# Fitting an antibody to an actinomycete transcriptional regulator

This site on a transcriptional regulator from Actinomycetes poses a problem of mixed chemistry. Its strands, loops and helix set nonpolar side chains beside charged and polar ones. A binder must shield the greasy parts from water without leaving buried polar groups short of hydrogen-bond partners.

Target sequence, possibly one domain of the protein: MNTTLTARCARSEGWWAVEVPEVPGLFTQARRLDQVPEAVVDAASLLTGRSRAELEGAVVQVLEES

Starting antibody Fv: VH: EVQLVESGGGVVQPGGSLRLSCVASGFTIRHHIINWVRQAPGKGLEWVAFVFFVLNSRYYAESVRGRFTISRDDSKNTVFLQMDSLRPEDTAIYYCAKGPGPDRPVYTFNNLEHWGQGTLVTVSS VL: QSALTQPASVSGSPGQSITISCTGTSSDVRGLNFSSWYRQHPGEAPKAIIFDVSTRASGISNRFSGSKFGNTASLTISGLQAEDEADYYCAALTLSSEVLFGGGTKVTVL

Predicted structure:
Amino acid sequence: MNTTLTARCARSEGWWAVEVPEVPGLFTQARRLDQVPEAVVDAASLLTGRSRAELEGAVVQVLEES
Amino acid sequence: EVQLVESGGGVVQPGGSLRLSCVASGFTIRHHIINWVRQAPGKGLEWVAFVFFVLNSRYYAESVRGRFTISRDDSKNTVFLQMDSLRPEDTAIYYCAKGPGPDRPVYTFNNLEHWGQGTLVTVSS
Amino acid sequence: QSALTQPASVSGSPGQSITISCTGTSSDVRGLNFSSWYRQHPGEAPKAIIFDVSTRASGISNRFSGSKFGNTASLTISGLQAEDEADYYCAALTLSSEVLFGGGTKVTVL
């Protein structure tokens, strides 16, 4: 997969709330921003049914929103 | 205790407008996905719209897109559904439902954790 | 607009187990990896039963279980009781970010 995934992240009650617009329905969370790419890949795998190996080529761009 | 209380339903003629309110208590709407779901008399459930206010994402069912607008007032912990250009097919009980927030590790929009008791909208001439 | 097919009704006797199916019938429906289930007694608001295929909502009896095989999610009610008589709806997400409900299944306890 040569797709860029955009992780829109906002601080919410001790968590980073994450939305990935390119994958309809994907919301996830992480305690720290550096954990967001892994959380996105995990959630995308669950939502799309694709394996992590199929998703390991994806570039996750983390965008901090206020 | 989590509670959602809908109001603003009533009888309106086709082409008219109504504004529904959903007042939340026991949680902060700003940090959660909030849904509107409707049920026409004697029919099943139909999702209408949701919003995730922290990320300001708003989604609408095709049947209402362009006519309905979801919004919020954080100071009142309230979500609104502005319904314009109403049609007889919009007649239903409208429920407000709390979806996932930051206290859940994995989310989808179809995880409707708590529901209000609904408010009736009737569109007839 | 339901692309999720449920049987219109299912019945069972007290103490038996019943299963309600929910099958995705449109290519627009992503797999049922995040299916959820809701119970609605007559005249009441729906109540969440199952999230994410198999996770019970808070306060829901362990008589309720969820599972998935292929493009079909299932809700199983064991030890059937009169209070289980209600309408049951599955839900899933489309590729266009719409939430879809199944058409509903009326459970009758004989």

The starting design has no reliably predicted placement on the target. All structures and binding outcomes here are computed, and none comes from an assay.

Binder residues are marked HC (heavy chain) or LC (light chain), and unmarked residues belong to the target. Numbering runs sequentially along each chain, not by an antibody scheme. Each design is made from the incumbent, the best design so far, and compared with it.

## Design 1: HC H31N and HC P102F

What do asparagine in CDR-H1 and phenylalanine in CDR-H3 do?

Result: Predicted affinity rises, and this design becomes the incumbent. A well-defined complex appears, with HC N31 hydrogen-bonding to target S12 and E13, and HC F102 lying against S12, W15 and A17. An amide plausibly suits the polar pair and a ring the greasier patch, but neither replacement can be credited alone.

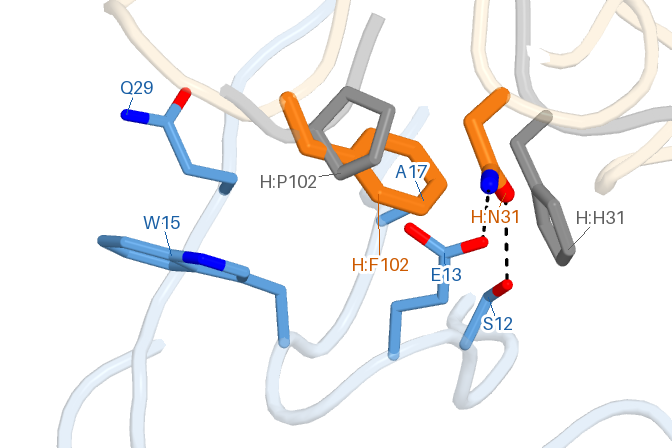
HC P102F and HC H31N near target S12, E13, W15, A17 and Q29, with old side chains gray, new ones orange and target residues blue. Here and below, any dashes link polar atoms that lie close in one sampled model; the text goes by what most predictions agree on, which may be fewer bonds.

## Design 2: HC N31D

Does it matter if this amide becomes an acid?

Result: Predicted binding is essentially unchanged, so HC N31 stays. Aspartate keeps the hydrogen bond to S12, loses the one to E13 and puts a negative charge near that glutamate. The contacts do not explain why this costs so little.

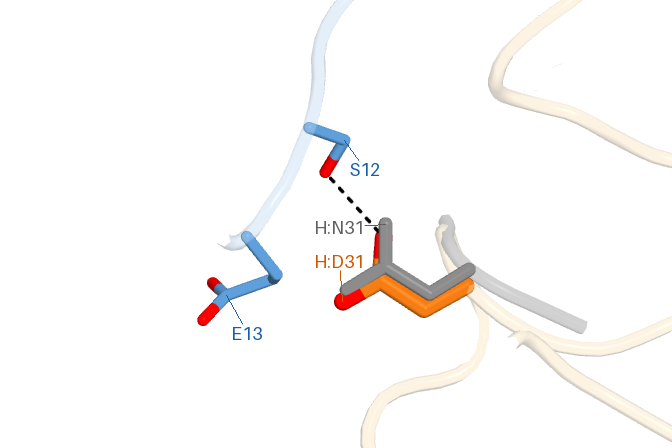
HC N31D beside target S12 and E13.

## Design 3: HC L55R and HC Y107T

What follows from arginine in CDR-H2 and threonine in CDR-H3?

Result: The design is predicted to bind more weakly and is set aside. In the incumbent, HC L55 rests across target R8 to A10 and A17 to E19, with a backbone hydrogen bond to R8, while HC Y107 meets helix residues A43 and L46. The variant cannot be placed reliably. Either burying a charge or removing a ring could be responsible.

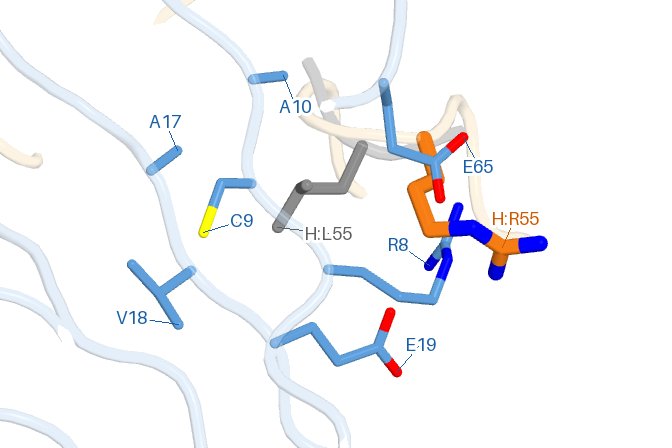
HC L55R, laid onto the earlier design's pose, among target R8 to A10 and A17 to E19.

## Design 4: HC F102M and HC F109Q

What if two CDR-H3 phenylalanines become methionine and glutamine?

Result: Predicted affinity holds about level, and the incumbent stays. HC M102 covers S12, W15 and A17 as the ring does, and adds a backbone hydrogen bond to Q29. HC Q109 only grazes G25 and F27, which phenylalanine leans on. Elsewhere, LC N33 gains a hydrogen bond to the L47 backbone, while some packing with E13, F27 and A43 disappears. Gains and losses may cancel.

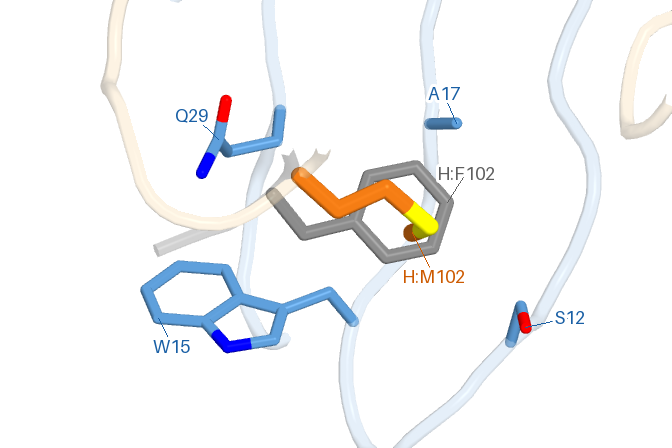
HC F102M with target S12, W15, A17 and Q29.

## Design 5: HC L55M, LC L93Q, LC L95I and LC S97Q

How does methionine in CDR-H2 fare alongside three CDR-L3 replacements?

Result: Predicted binding is reduced, and none of the four is kept. No dependable model of the complex emerges. The three original LC residues only skim the target loop around P24, whereas HC L55 is extensively engaged. Losing its branched shape is therefore a plausible cause, though not an isolated one.

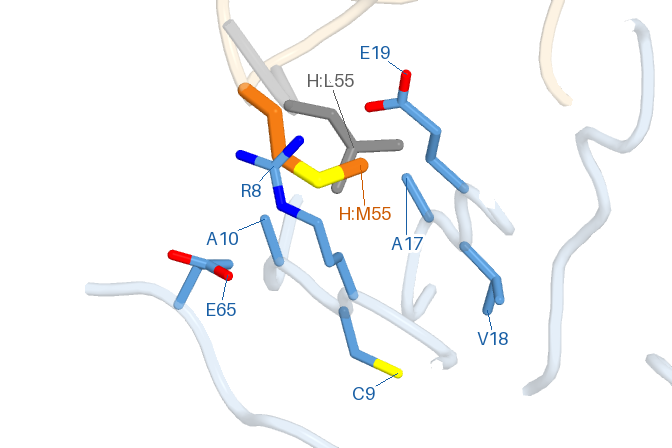
HC L55M among target R8 to A10 and A17 to E19.

## Design 6: HC V106W

What happens when a CDR-H3 valine grows into tryptophan?

Result: The design is predicted to bind about as tightly as the incumbent, which is retained. Valine touches F27, and tryptophan reaches both F27 and A17. There seems to be room for the larger ring, but no clear reward for it.

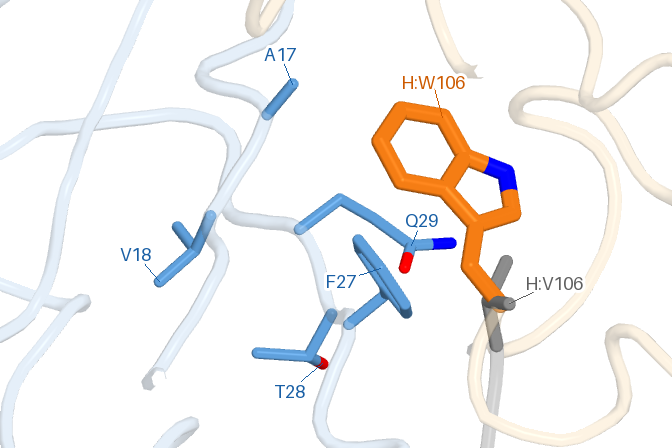
HC V106W near target A17, V18 and F27 to Q29.

## Design 7: LC S97G

What does removing a serine side chain from CDR-L3 do?

Result: Predicted binding is improved, and LC G97 is carried forward. Like serine, it scarcely reaches P24 and G25, so the contact changes lie elsewhere. HC Y107 leaves A43 and L46 for strand residues F27 and T28, HC P105 gains a backbone hydrogen bond to T28, and HC V106 releases F27. Glycine's small size or backbone freedom may let neighboring CDR-H3 settle along that strand.

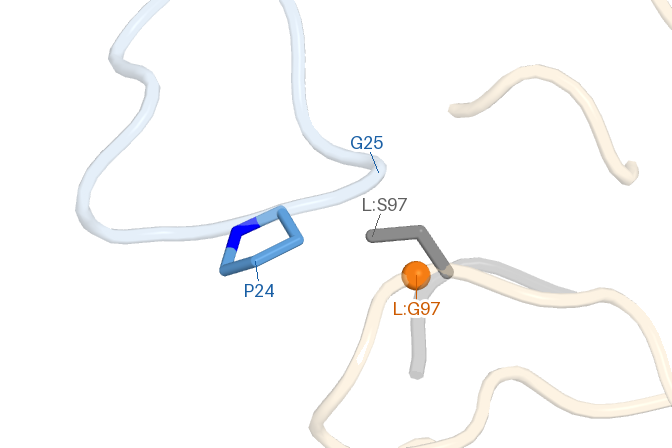
LC S97G beside target P24 and G25.

## Design 8: HC L55F

How does an aromatic ring compare with leucine in CDR-H2?

Result: Predicted affinity falls sharply, and leucine stays. Phenylalanine covers much the same surface but lacks the backbone hydrogen bond to R8. The backbone bonds from HC P105 to T28 and HC Y107 to F27 also vanish, as does HC F52's contact with A17. The bulkier ring probably pushes the surrounding interface out of alignment.

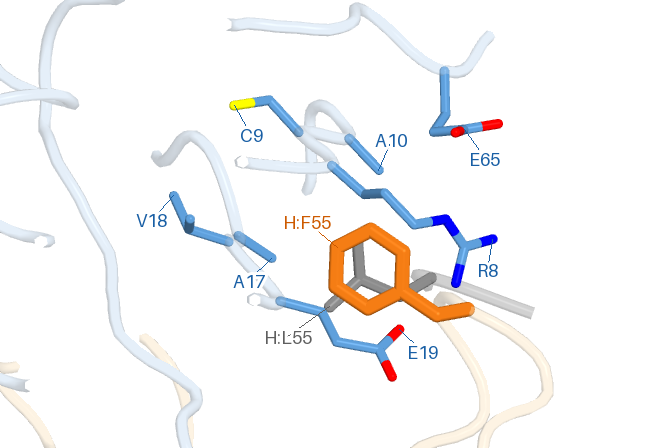
HC L55F among target R8 to A10, A17 to E19 and E65.

## Design 9: HC F102M and LC R30I

What comes of pairing methionine in CDR-H3 with isoleucine in CDR-L1?

Result: This design is predicted to bind far more weakly and is dropped. LC I30 makes firmer contact with L47 than arginine does, but HC M102 gives up packing against S12 and Q29. HC Y107 returns from the strand to the helix, and HC P105 loses its bond to T28. Undoing the arrangement from design 7 may explain the fall. HC M102 is tolerated in design 4, but that background differs, so the blame cannot be assigned.

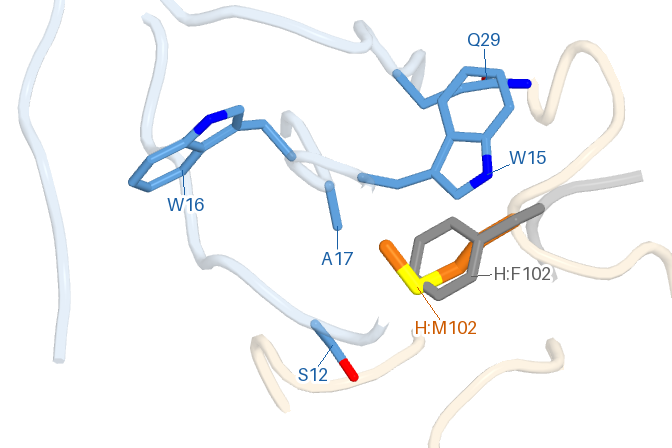
HC F102M with target S12, W15 to A17 and Q29.

## Design 10: HC L55N

What if the CDR-H2 leucine becomes a polar residue of similar size?

Result: Predicted binding is greatly reduced, leaving the incumbent in place. Leucine contacts C9, A10, A17, V18, E19 and F27, whereas the asparagine variant has no trustworthy placement. This largely nonpolar surface probably cannot repay an amide for the water it must shed.

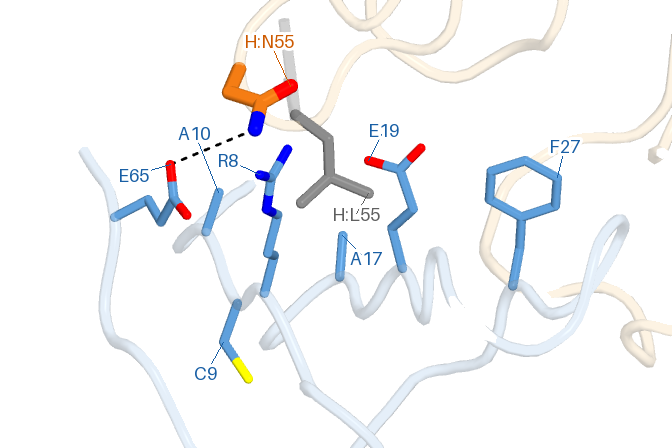
HC L55N near target R8 to A10, A17, E19 and F27.

## Design 11: HC N31R, HC N56F, HC Y107F and LC F34E

What is the effect of two new charges and two new phenylalanines?

Result: Predicted affinity falls steeply, and all four are discarded. LC F34 sits against L26, L46 and L47, while glutamate, presumably ill suited to leucines, only brushes L47. HC F107 moves to the helix and loses its backbone pairing with F27. HC L55 loses its hold on R8, C9 and A10. HC R31 hydrogen-bonds to S12 and Q29, and HC position 56 has no lasting contact either way. No single cause is isolated.

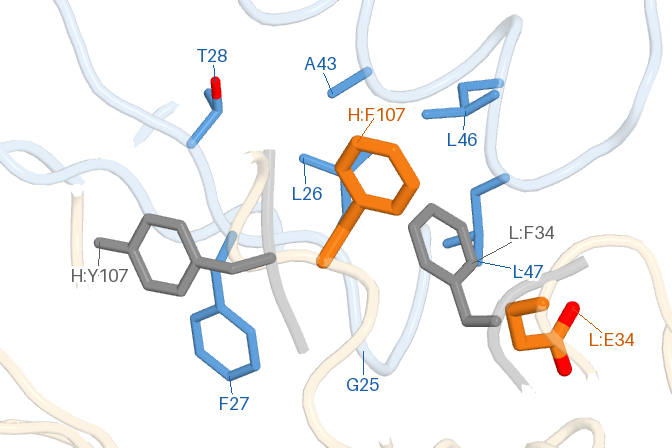
HC Y107F and LC F34E with target G25 to T28, A43, L46 and L47.

## Design 12: HC F109P

How does proline do in place of this CDR-H3 phenylalanine?

Result: The design is predicted to bind more tightly and takes over as incumbent. Phenylalanine here touches only G25, while proline touches G25 and F27. Its compact ring may fit more closely, or its restricted backbone may steady the loop.

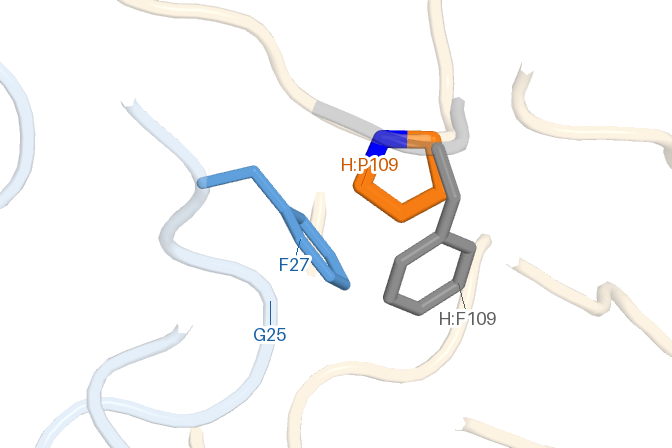
HC F109P beside target G25 and F27.

## Design 13: HC N31K and HC P109F

What happens with lysine in CDR-H1 and phenylalanine back in CDR-H3?

Result: Predicted binding is much reduced, so neither is adopted. The incumbent's HC N31 bonds to S12 and E13 and its HC P109 meets G25 and F27, but the variant yields no reliable complex. Reversing design 12 probably contributes, and lysine's share is unknown.

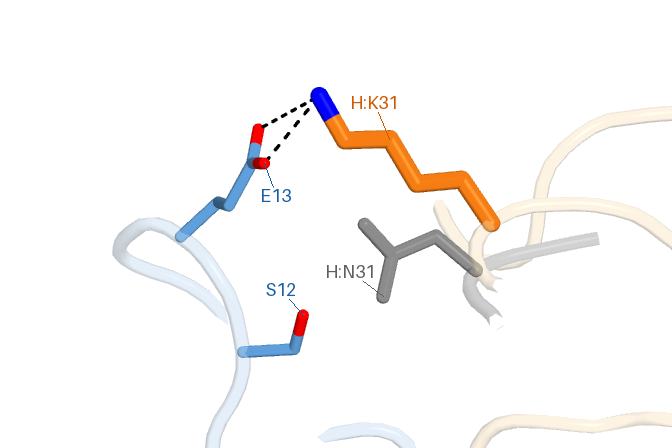
HC N31K beside target S12 and E13.

## Design 14: HC T28S

Does trimming a methyl group from CDR-H1 matter?

Result: Predicted affinity hardly moves, and threonine stays. It only grazes E13, and serine makes no persistent contact, as might be expected at the rim of an interface.

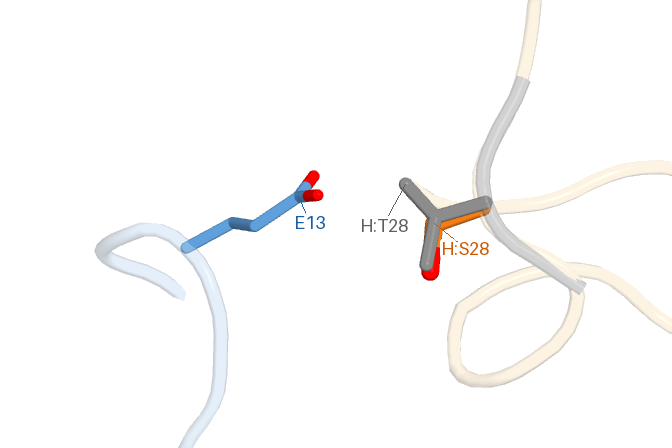
HC T28S near target E13.

## Design 15: HC P105K

What does lysine do in place of this CDR-H3 proline?

Result: Predicted binding is effectively unchanged, and the incumbent remains. Both residues make the backbone hydrogen bond to target T28, which may explain the tolerance. HC F102 gains contact with Q29, while HC P109 loses F27 and LC R30 loses a hydrogen bond to the P24 backbone.

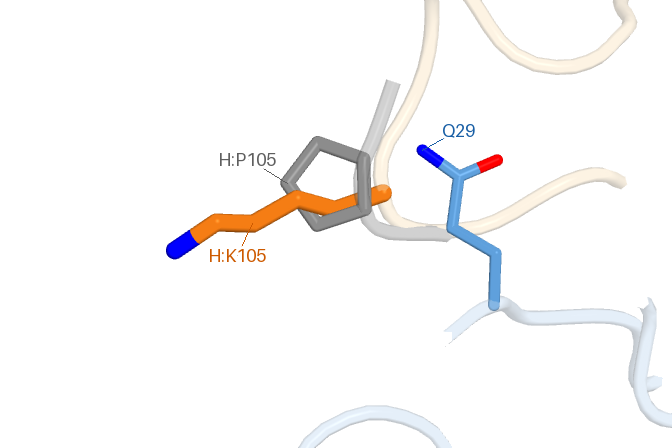
HC P105K near target Q29.

## Design 16: HC S57T, HC F102L, LC G31S and LC T94G

How do replacements in four different loops act together?

Result: Predicted affinity rises, and all four are kept. Where glycine has no stable contact, LC S31 touches L47 and hydrogen-bonds to its backbone. HC T57 keeps serine's bond to E19 but not its contacts with R8 and F27. HC L102 retains S12 and A17 while giving up W15 and Q29, and LC G94 just reaches P24.

Elsewhere, HC P105 pairs backbones with Q29, HC V54 meets A17, and HC Y59 trades a bond to E19 for contact with P24. HC P109 loses F27, and LC R30 its bond to P24. The new bonds to target backbone may outweigh the losses, but no replacement is tested alone.

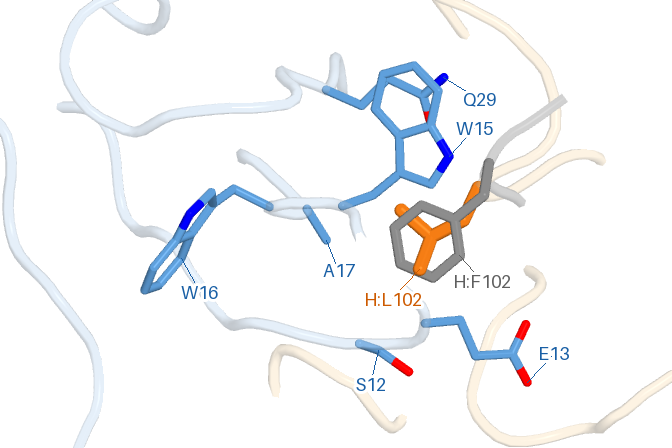
HC F102L with target S12, E13, W15 to A17 and Q29.

## The final design

Design 16 is the best overall and is predicted to bind far more tightly than the start, with a confidently modelled interface. It carries HC H31N, HC S57T, HC P102L, HC F109P, LC G31S, LC T94G and LC S97G.

Final sequence: VH: EVQLVESGGGVVQPGGSLRLSCVASGFTIRNHIINWVRQAPGKGLEWVAFVFFVLNTRYYAESVRGRFTISRDDSKNTVFLQMDSLRPEDTAIYYCAKGPGLDRPVYTPNNLEHWGQGTLVTVSS VL: QSALTQPASVSGSPGQSITISCTGTSSDVRSLNFSSWYRQHPGEAPKAIIFDVSTRASGISNRFSGSKFGNTASLTISGLQAEDEADYYCAALGLSGEVLFGGGTKVTVL

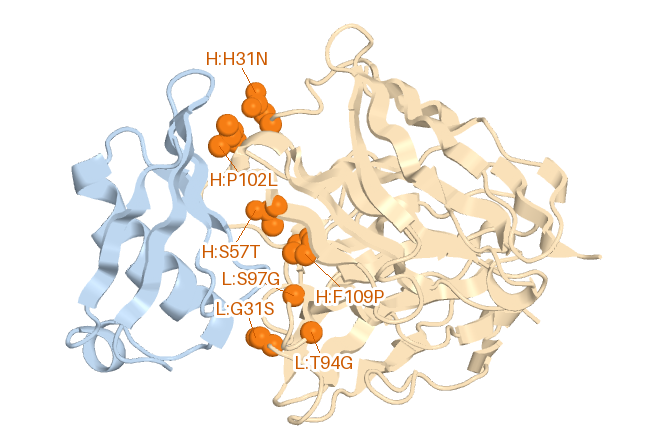
The whole final complex, with the target pale blue, the binder pale orange and side chains that differ from the start as orange spheres.

## What this target wants

The predictions favor a well-fitted nonpolar center. Leucine at HC 55 spans the target strands, with HC I33, HC F50, HC F52, HC V54 and a nonpolar residue at HC 102 gathered around target A17 and F27. Beside them, HC R104, HC P105 and HC Y107 make backbone hydrogen bonds along F27 to Q29. Glycine at LC 97 and proline at HC 109 each improve predicted binding, probably by shaping the loops.

At the edges, the models favor a short polar side chain at HC 31 for S12, a hydrophobic LC F34 against L46 and L47, and small hydrogen-bond donors at LC 31 and LC 33 for the helix backbone. HC 28, HC 105 and HC 106 tolerate the replacements tried.

Above all, the predictions argue against an aromatic or polar residue at HC 55. They also disfavor changes that pull HC Y107 off the strand. An acid at LC 34, isoleucine at LC 30 and long positive side chains at HC 31 deserve caution, though each appears only alongside other replacements.